# Shaping a nanobody against a YCII-related protein

How can a few antibody loops cover a surface that mixes acidic, basic and greasy side chains? They must shield the nonpolar patches from water while supplying partners for the polar groups they bury. That is the problem posed by this YCII-related domain-containing protein from Actinoplanes auranticolor.

Target sequence: MKFMLLIYSSTEAGDARSWPEQDQRSKGRAALVEELFDSGEYVDGNMLASLDRSRTVQVDARSATDGPYLEAEGYLAGYDVVDCENLHRAEAIAARLSDATSCVVEIRPIMHFGSDLVTGV

Starting nanobody: QVQLQESGGGLVQAGESLRLSCAASGGTRFVVEMGWFRQAPGKEREFVASIDTDGDKTYAMDFVKGRFTISRDNSKNTLYLQMNSLKPEDTAVYYCAARHRFGFYDGEYGYAYWGQGTQVTVSS

A model of the two together, with the target as the first chain:
Amino acid sequence: MKFMLLIYSSTEAGDARSWPEQDQRSKGRAALVEELFDSGEYVDGNMLASLDRSRTVQVDARSATDGPYLEAEGYLAGYDVVDCENLHRAEAIAARLSDATSCVVEIRPIMHFGSDLVTGV
Amino acid sequence: QVQLQESGGGLVQAGESLRLSCAASGGTRFVVEMGWFRQAPGKEREFVASIDTDGDKTYAMDFVKGRFTISRDNSKNTLYLQMNSLKPEDTAVYYCAARHRFGFYDGEYGYAYWGQGTQVTVSS
């Protein structure tokens, strides 16, 4: 079953972080992803450019606007896609990712066709 | 984890040359870029040059263009910095650094793996 793990960073915490803290978060995600790659559970993932590089386009707009569509308590910093046995495994991976990065991780099941609808994921 | 070890620093006269080396070990499979940084006393660490591991495309700051050449030997996992026409203002600790494909980047800075540095001193 495939799950998208959405990595949210806090604007306050992200802005105040030092170089050693950013290095540790980088090493933490890298180590976890290497384990998932070796277990065959890793599908894909990327970190996103800084929020001030974002653009938003709406159906009624003449042009793109600067900044994100939604302004919230944090910002989407990146994502990882995993293919694992069940939601419980995805939650265990997300907990490790959250701990390693000091980020909030949202789990989004990816839609499937056929037998996945029968299994309820 | 990726481990980096610099060598080749020393004391030289202005106009002379040095070649720095950086040996990479310990899980280099996902290293996508390696680079050199330097830090003079009382100054912030600054980018010097980098090379990607896939196309050998290089990037260098203007203050070193034509004088410094970055290269690497994939068979030895070794990064080099050839420094020619050295000036007293090149005096610094030089650091090897690496970028991991799956590192966490918050903003524009993504080098998480660093060597301990090698001292380069250029006297007039």

Numbering runs sequentially along each chain, rather than by an antibody scheme. All structures and outcomes here come from computation, and no affinity is measured. Each variant is compared with the parent, the best design so far.

## CDR3 and CDR1 against the target's helices

Binder Asp106, in CDR3, forms a salt bridge with target Arg25 and a hydrogen bond with Tyr75. What does D106Y do?

Prediction: Computed binding drops sharply, and no reliable pose emerges. The lost charge, the added bulk or both may be responsible.

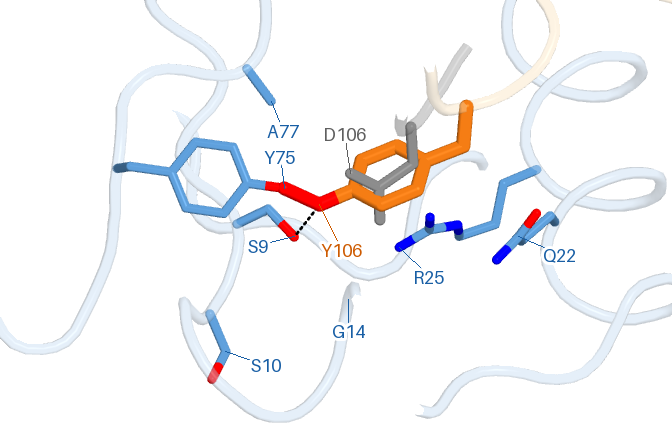
D106Y near target Arg25 and Tyr75, with the old side chain gray, the new one orange and target residues blue. The close-ups each come from a single predicted structure, whose polar contacts are dashed; a bond that most other predictions lack is treated as absent in the text.

In CDR3, Phe102 packs against target Val33 and Tyr42, Phe104 nestles among Arg25, Met47 and their neighbors, and Ala112 touches Asp23. How does F102L+F104I+A112P fare?

Prediction: The set is very damaging, leaving the binder's placement uncertain. Losing the aromatic rings and constraining the backbone with proline are both plausible causes.

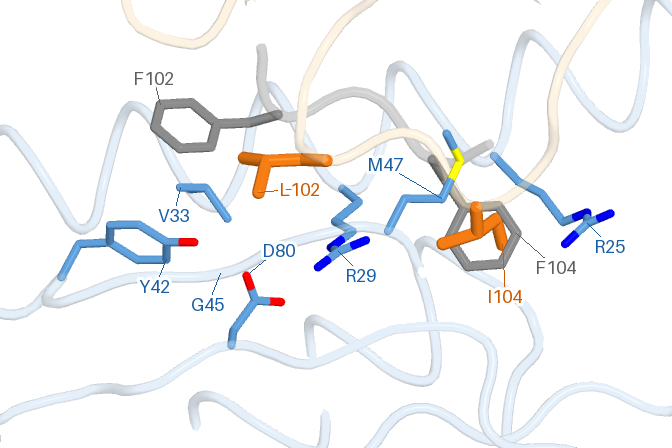
F102L and F104I near target Val33, Tyr42, Arg25 and Met47.

CDR1's Phe30 rests against Glu34 and Phe37 on a target helix. Can F30Q serve there?

Prediction: Predicted affinity is much lower, with no dependable pose. A polar amide is probably a poor partner for the target's aromatic ring.

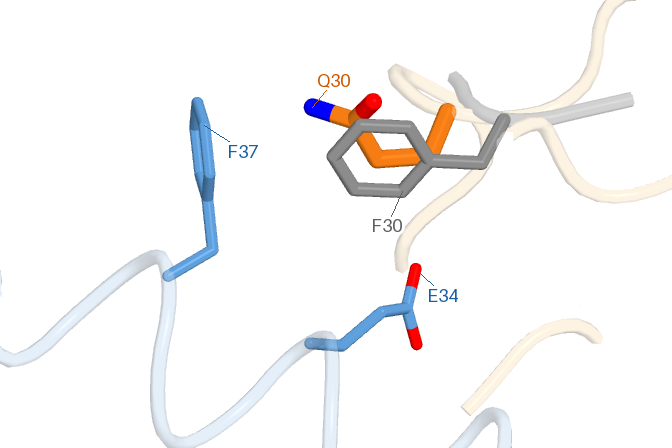
F30Q beside target Glu34 and Phe37.

Along CDR3, Gly107 grazes target Ser50, Tyr111 grazes Asp23, and Ala112 packs against that same aspartate. What follows from G107P+Y111I+A112K?

Prediction: The modelled complex is strongly destabilized and has no clear arrangement. These light contacts explain little, though the loop's shape may be disturbed.

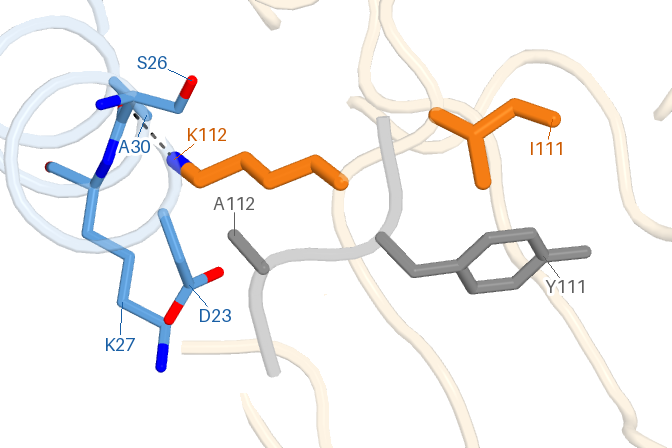
Y111I and A112K near target Asp23 and Lys27.

Binder Arg101 makes a salt bridge with target Asp44 and hydrogen bonds with Asn46 and the Gly45 backbone. Tyr111 skims target Asp23, and Tyr113 lies against Lys27. Where does R101I+Y111F+Y113H lead?

Prediction: Computed binding goes far down, without a trustworthy pose. Isoleucine cannot replace arginine's polar bonds, but the other substitutions may contribute too.

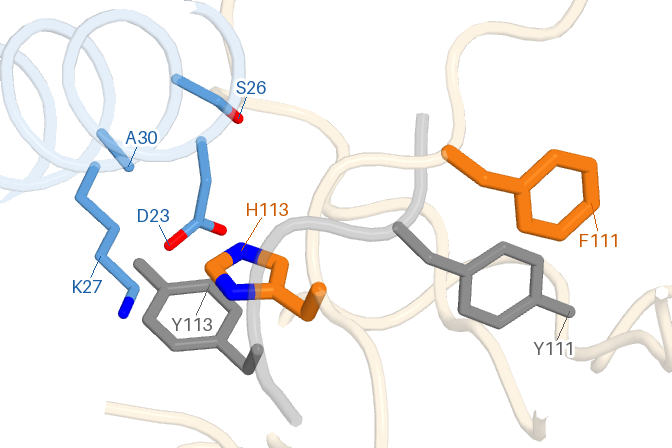
Y111F and Y113H near target Asp23 and Lys27.

## CDR3 between helix and strand

What if R101L alone replaces the binder arginine that reaches target Asp44, Gly45 and Asn46?

Prediction: This is highly damaging, and the model finds no convincing placement. Leucine's side chain cannot donate hydrogen bonds, which suggests that this strand edge needs a polar partner.

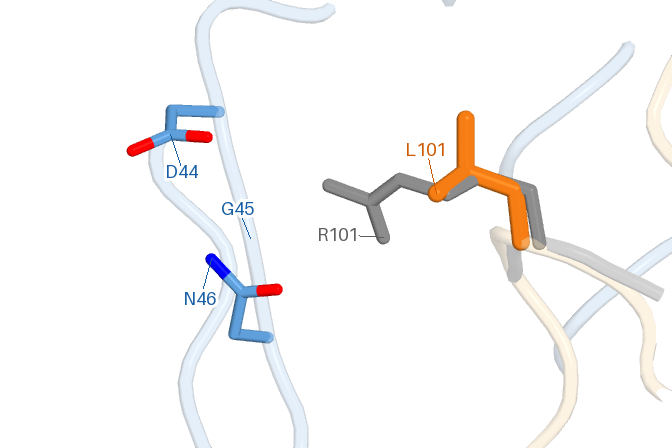
R101L beside target Asp44, Gly45 and Asn46.

Binder Phe104 occupies a pocket lined by target Arg25, Ser26, Arg29, Met47, Ala77, Thr101 and Cys103. How does F104V compare?

Prediction: Predicted affinity is lower. Valine only brushes target Ser26, Arg29 and Met47, and the binder shifts. Its His100 loses contact with target Ala30, and its Arg101 lets go of Asp44 and Gly45. The smaller side chain seems to underfill the pocket, loosening nearby contacts.

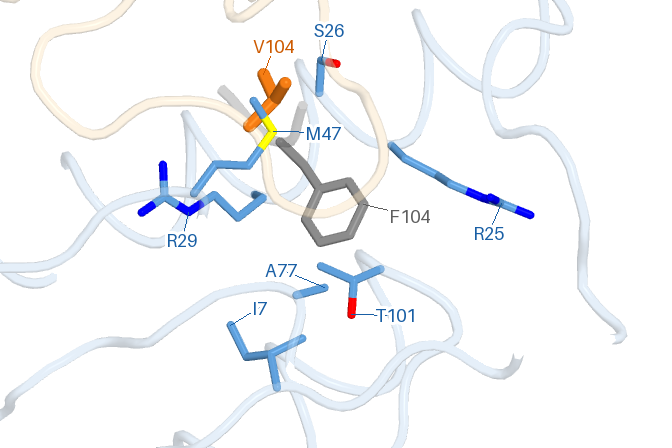
F104V among target Ser26, Arg29, Met47 and Thr101.

Binder Phe102 covers target Val33 and Tyr42, while its backbone hydrogen-bonds to Arg29 and Ala30. What is the effect of F102V?

Prediction: Computed binding falls steeply, and the pose is unresolved. Valine is hydrophobic too, but probably too short to span this patch.

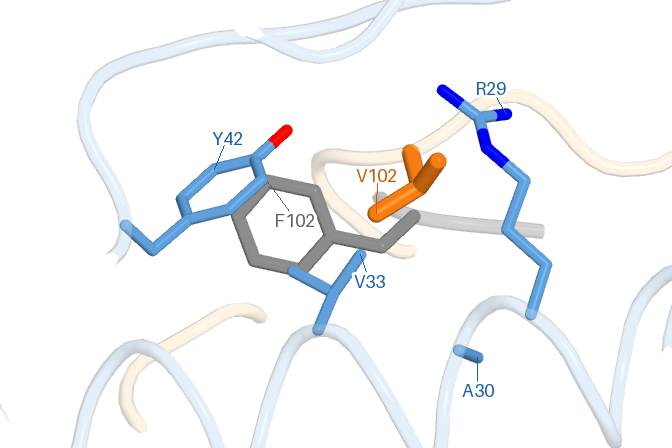
F102V near target Arg29, Ala30, Val33 and Tyr42.

Binder Phe30 contacts target Glu34 and Phe37, Phe104 sits in the pocket by Met47, and Tyr109 has no steady partner. What happens with F30Y+F104W+Y109W?

Prediction: These larger aromatics greatly destabilize the modelled complex, and no pose is credible. Tryptophan might crowd the pocket, although its effect is not isolated.

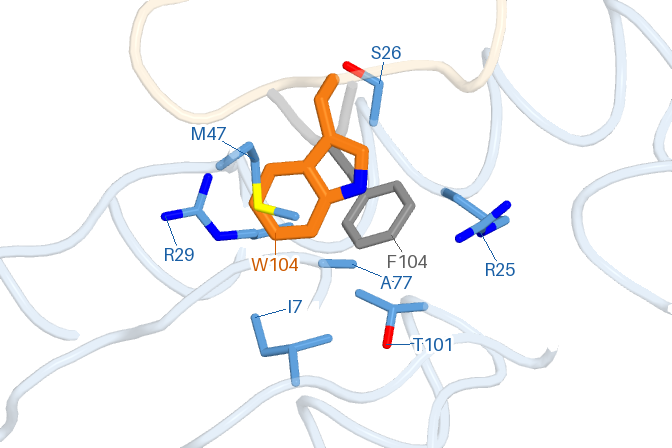
F104W laid onto the parent's pose, among target Arg25, Met47 and Thr101.

## The rim and the helical face

Glu108 in CDR3 makes no lasting contact with the target. Does reversing its charge with E108R matter?

Prediction: Computed binding goes up, and this variant becomes the parent. Arginine lightly touches target Asp15, while the binder's Phe104 loses contact with Ala77 and its Asp106 with Tyr75. A more favorable charge near the acidic aspartate could explain the gain, though no salt bridge appears.

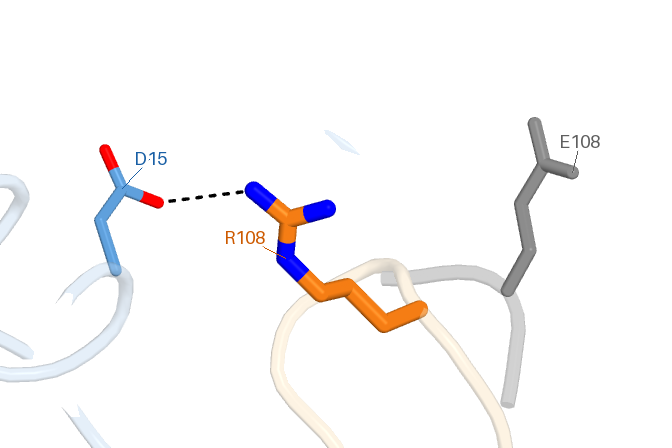
E108R near target Asp15.

Binder His100 packs against target Ala30 and Glu34 and hydrogen-bonds to the latter. Arg101 engages target Asp44, Gly45 and Asn46, while Gly110 has no regular partner. How does H100M+R101H+G110Q perform?

Prediction: Predicted affinity is far lower, with no settled pose. Methionine lacks histidine's hydrogen-bond donor and histidine lacks arginine's reach, so several losses may combine.

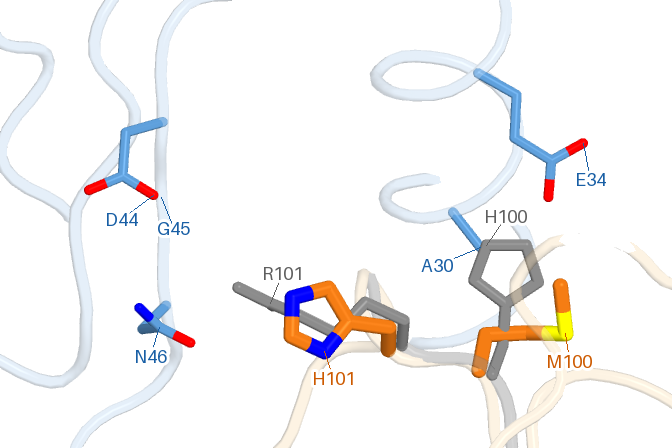
H100M and R101H near target Glu34, Asp44 and Asn46.

Binder Arg29 forms salt bridges with target Glu34 and Asp38, Phe30 leans on Glu34 and Phe37, and Tyr105 just reaches Met47. What comes of R29I+F30W+Y105G?

Prediction: The combination is severely damaging and yields no reliable geometry. Removing a positive charge from an acidic patch is one possible cause among several.

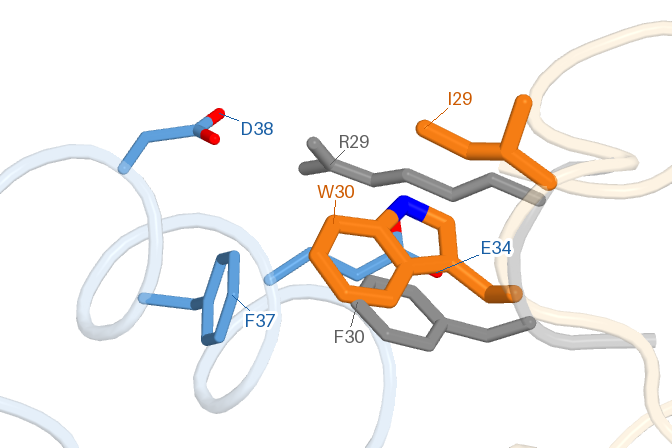
R29I and F30W beside target Glu34, Phe37 and Asp38.

Glu33 in CDR1 and Lys57 in CDR2 have no steady target contacts, whereas Phe102 lies over target Val33 and Tyr42. What does E33A+K57T+F102Y bring?

Prediction: The set is advantageous and is carried forward. Tyr102 keeps the old packing and backbone bonds and also reaches target Phe37, although binder Arg101 loses its salt bridge with Asp44. Broader aromatic packing may help, but Ala33 and Thr57, still out of contact, could act indirectly.

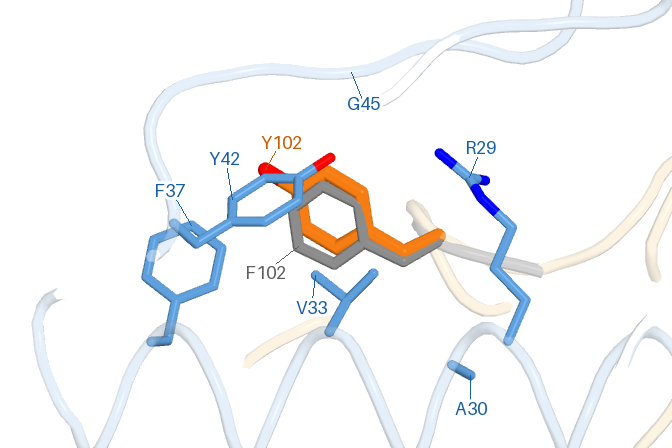
F102Y near target Val33, Phe37 and Tyr42.

## CDR3 and the target's flanking loops

In this parent, Met34 in CDR1, Asp56 in CDR2 and Gly107 in CDR3 all lack persistent target contacts. How does M34T+D56E+G107D turn out?

Prediction: Computed binding goes down. Of the new residues, only Asp107 meets the target, hydrogen-bonding to Ser50. Binder Arg45 and Trp114 gain contacts with target Asp23, and Tyr113 bonds to Glu34, but Ala112 leaves Asp23 and Tyr113 leaves Lys27. This exchange does not clearly explain the decline.

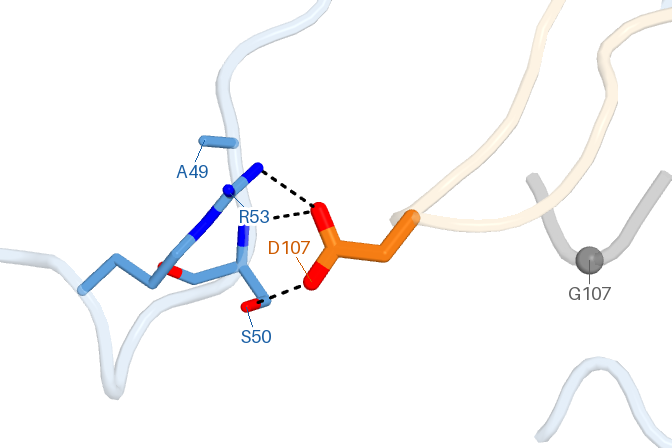
G107D near target Ala49, Ser50 and Arg53, with the parent laid onto the new pose.

The backbone of binder Gly103 hydrogen-bonds to target Arg29. What changes when G103N adds a side chain?

Prediction: Predicted affinity is much lower. Asparagine bonds to the target's Ser26 backbone and the pose moves. Despite new contacts elsewhere, binder Tyr102 loses target Phe37, and Phe104 loses its Arg25 packing and Ser26 bond. Glycine probably allows a close approach or a backbone turn that asparagine disrupts.

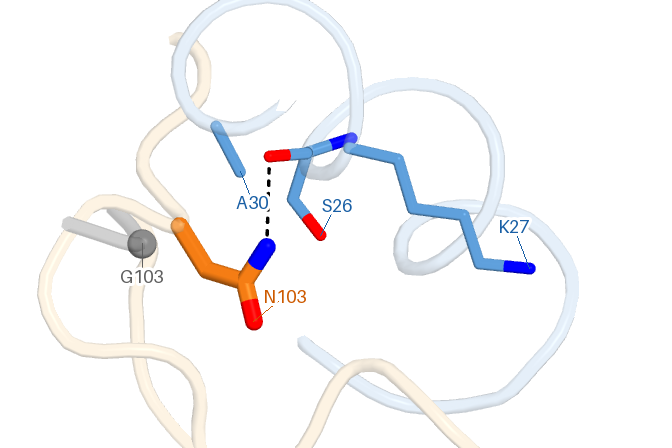
G103N beside target Ser26, Lys27 and Ala30.

Like binder Met34 and Gly107, Thr58 in CDR2 has no steady hold on the target. What about M34T+T58K+G107D?

Prediction: This set stabilizes the modelled complex and becomes the parent. Asp107 packs against target Ala49, hydrogen-bonds to Ser50 and forms a salt bridge with Arg53, despite the like charge of nearby Asp52. Binder Asp106 gains contacts with target Ala13 and Gly14, though it approaches acidic Glu12. Thr34 and Lys58 stay out of contact. Since M34T and G107D also occur in the weaker variant with D56E, any benefit from Asp107 appears to depend on its context.

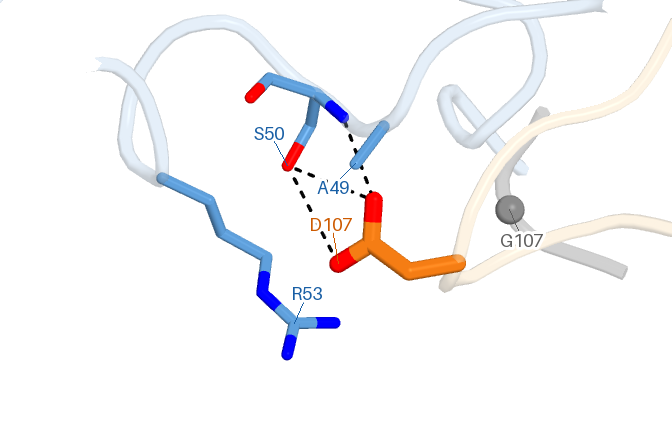
G107D with target Ala49, Ser50 and Arg53, the parent being laid onto the new pose.

Binder Phe30 still meets target Glu34 and Phe37, and Tyr105 packs against Met47. Tyr109 now touches target Ala13 and hydrogen-bonds to Gln22 and Asp23. What results from F30W+Y105W+Y109R?

Prediction: Computed binding goes down. Trp30 keeps the same partners, but Trp105 only skims target Gln22, Ser26 and Met47. Arg109 bonds to the target backbone at Gly14 and Arg17 and packs against Trp19 and Gln22, while binder Arg29 loses its salt bridge with Asp38. The new contacts apparently fail to repay those lost.

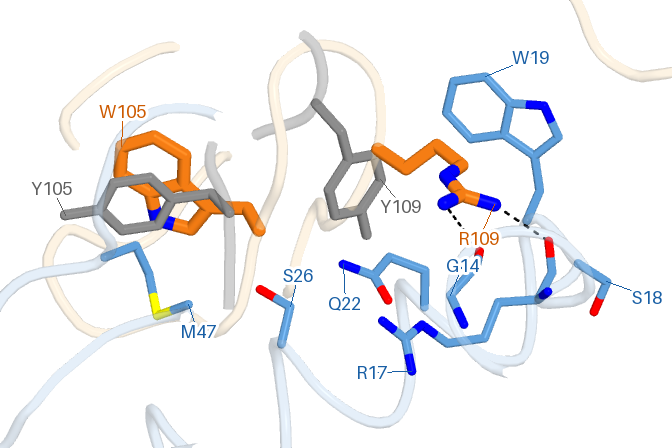
Y105W and Y109R near target Gly14, Arg17, Trp19, Gln22 and Met47.

Binder Phe30 lies against target Glu34 and Phe37, and Gly103 bonds to Arg29. Asp106 sits by target Glu12, touching Ala13 and Ala49 and bonding to the Gly14 backbone. What does F30Y+G103D+D106E do?

Prediction: The set is heavily damaging, and the binder cannot be placed with confidence. Replacing Gly103 is a likely contributor, given G103N, but the other substitutions are not tested alone.

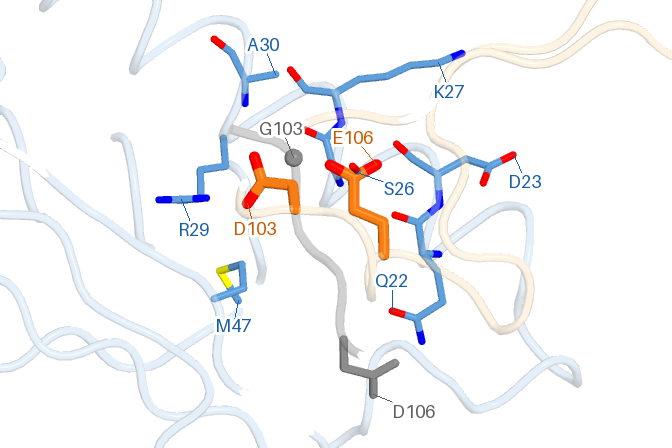
G103D and D106E laid onto the parent's pose, near target Ser26, Arg29 and Met47.

## The whole interface

The best design carries E33A+M34T+K57T+T58K+F102Y+G107D+E108R. Its predicted binding is far stronger than that of the starting nanobody, and its interface is modelled with confidence.

Final nanobody: QVQLQESGGGLVQAGESLRLSCAASGGTRFVVATGWFRQAPGKEREFVASIDTDGDTKYAMDFVKGRFTISRDNSKNTLYLQMNSLKPEDTAVYYCAARHRYGFYDDRYGYAYWGQGTQVTVSS

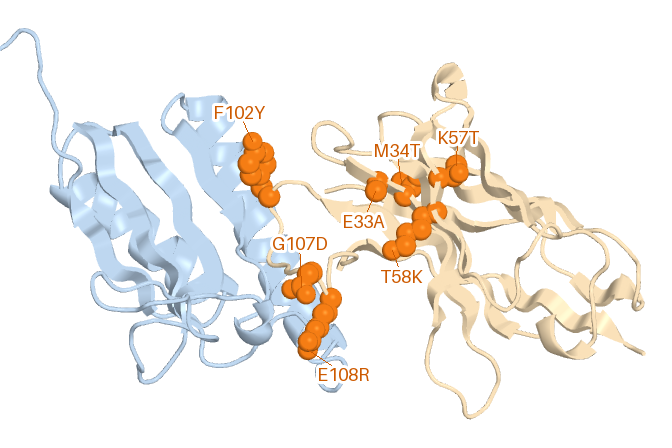
The final complex, with the target pale blue, the binder pale orange and side chains that differ from the start as orange spheres.

What does this target want from a binder? The predictions favor a CDR3 core with an aromatic at 102 over target Val33, Phe37 and Tyr42, glycine at 103, and phenylalanine at 104 in the pocket by Met47. Polar side chains flank it, with binder His100 bonding to target Glu34 and Arg101 to Gly45 and Asn46. In CDR1, the favored design keeps Phe30 against target Phe37 and Arg29 paired with Asp38.

Toward the rim, the predictions prefer arginine to glutamate at binder position 108 and favor keeping Asp106. Binder Asp107 can engage target Ser50 and Arg53 in a suitable background, while Tyr109 bonds to Gln22 and Asp23.

The substitutions predicted to be worth avoiding are small aliphatic side chains at binder positions 102 and 104, a hydrophobic one at 101, a polar amide at 30 or 103, and tyrosine at 106.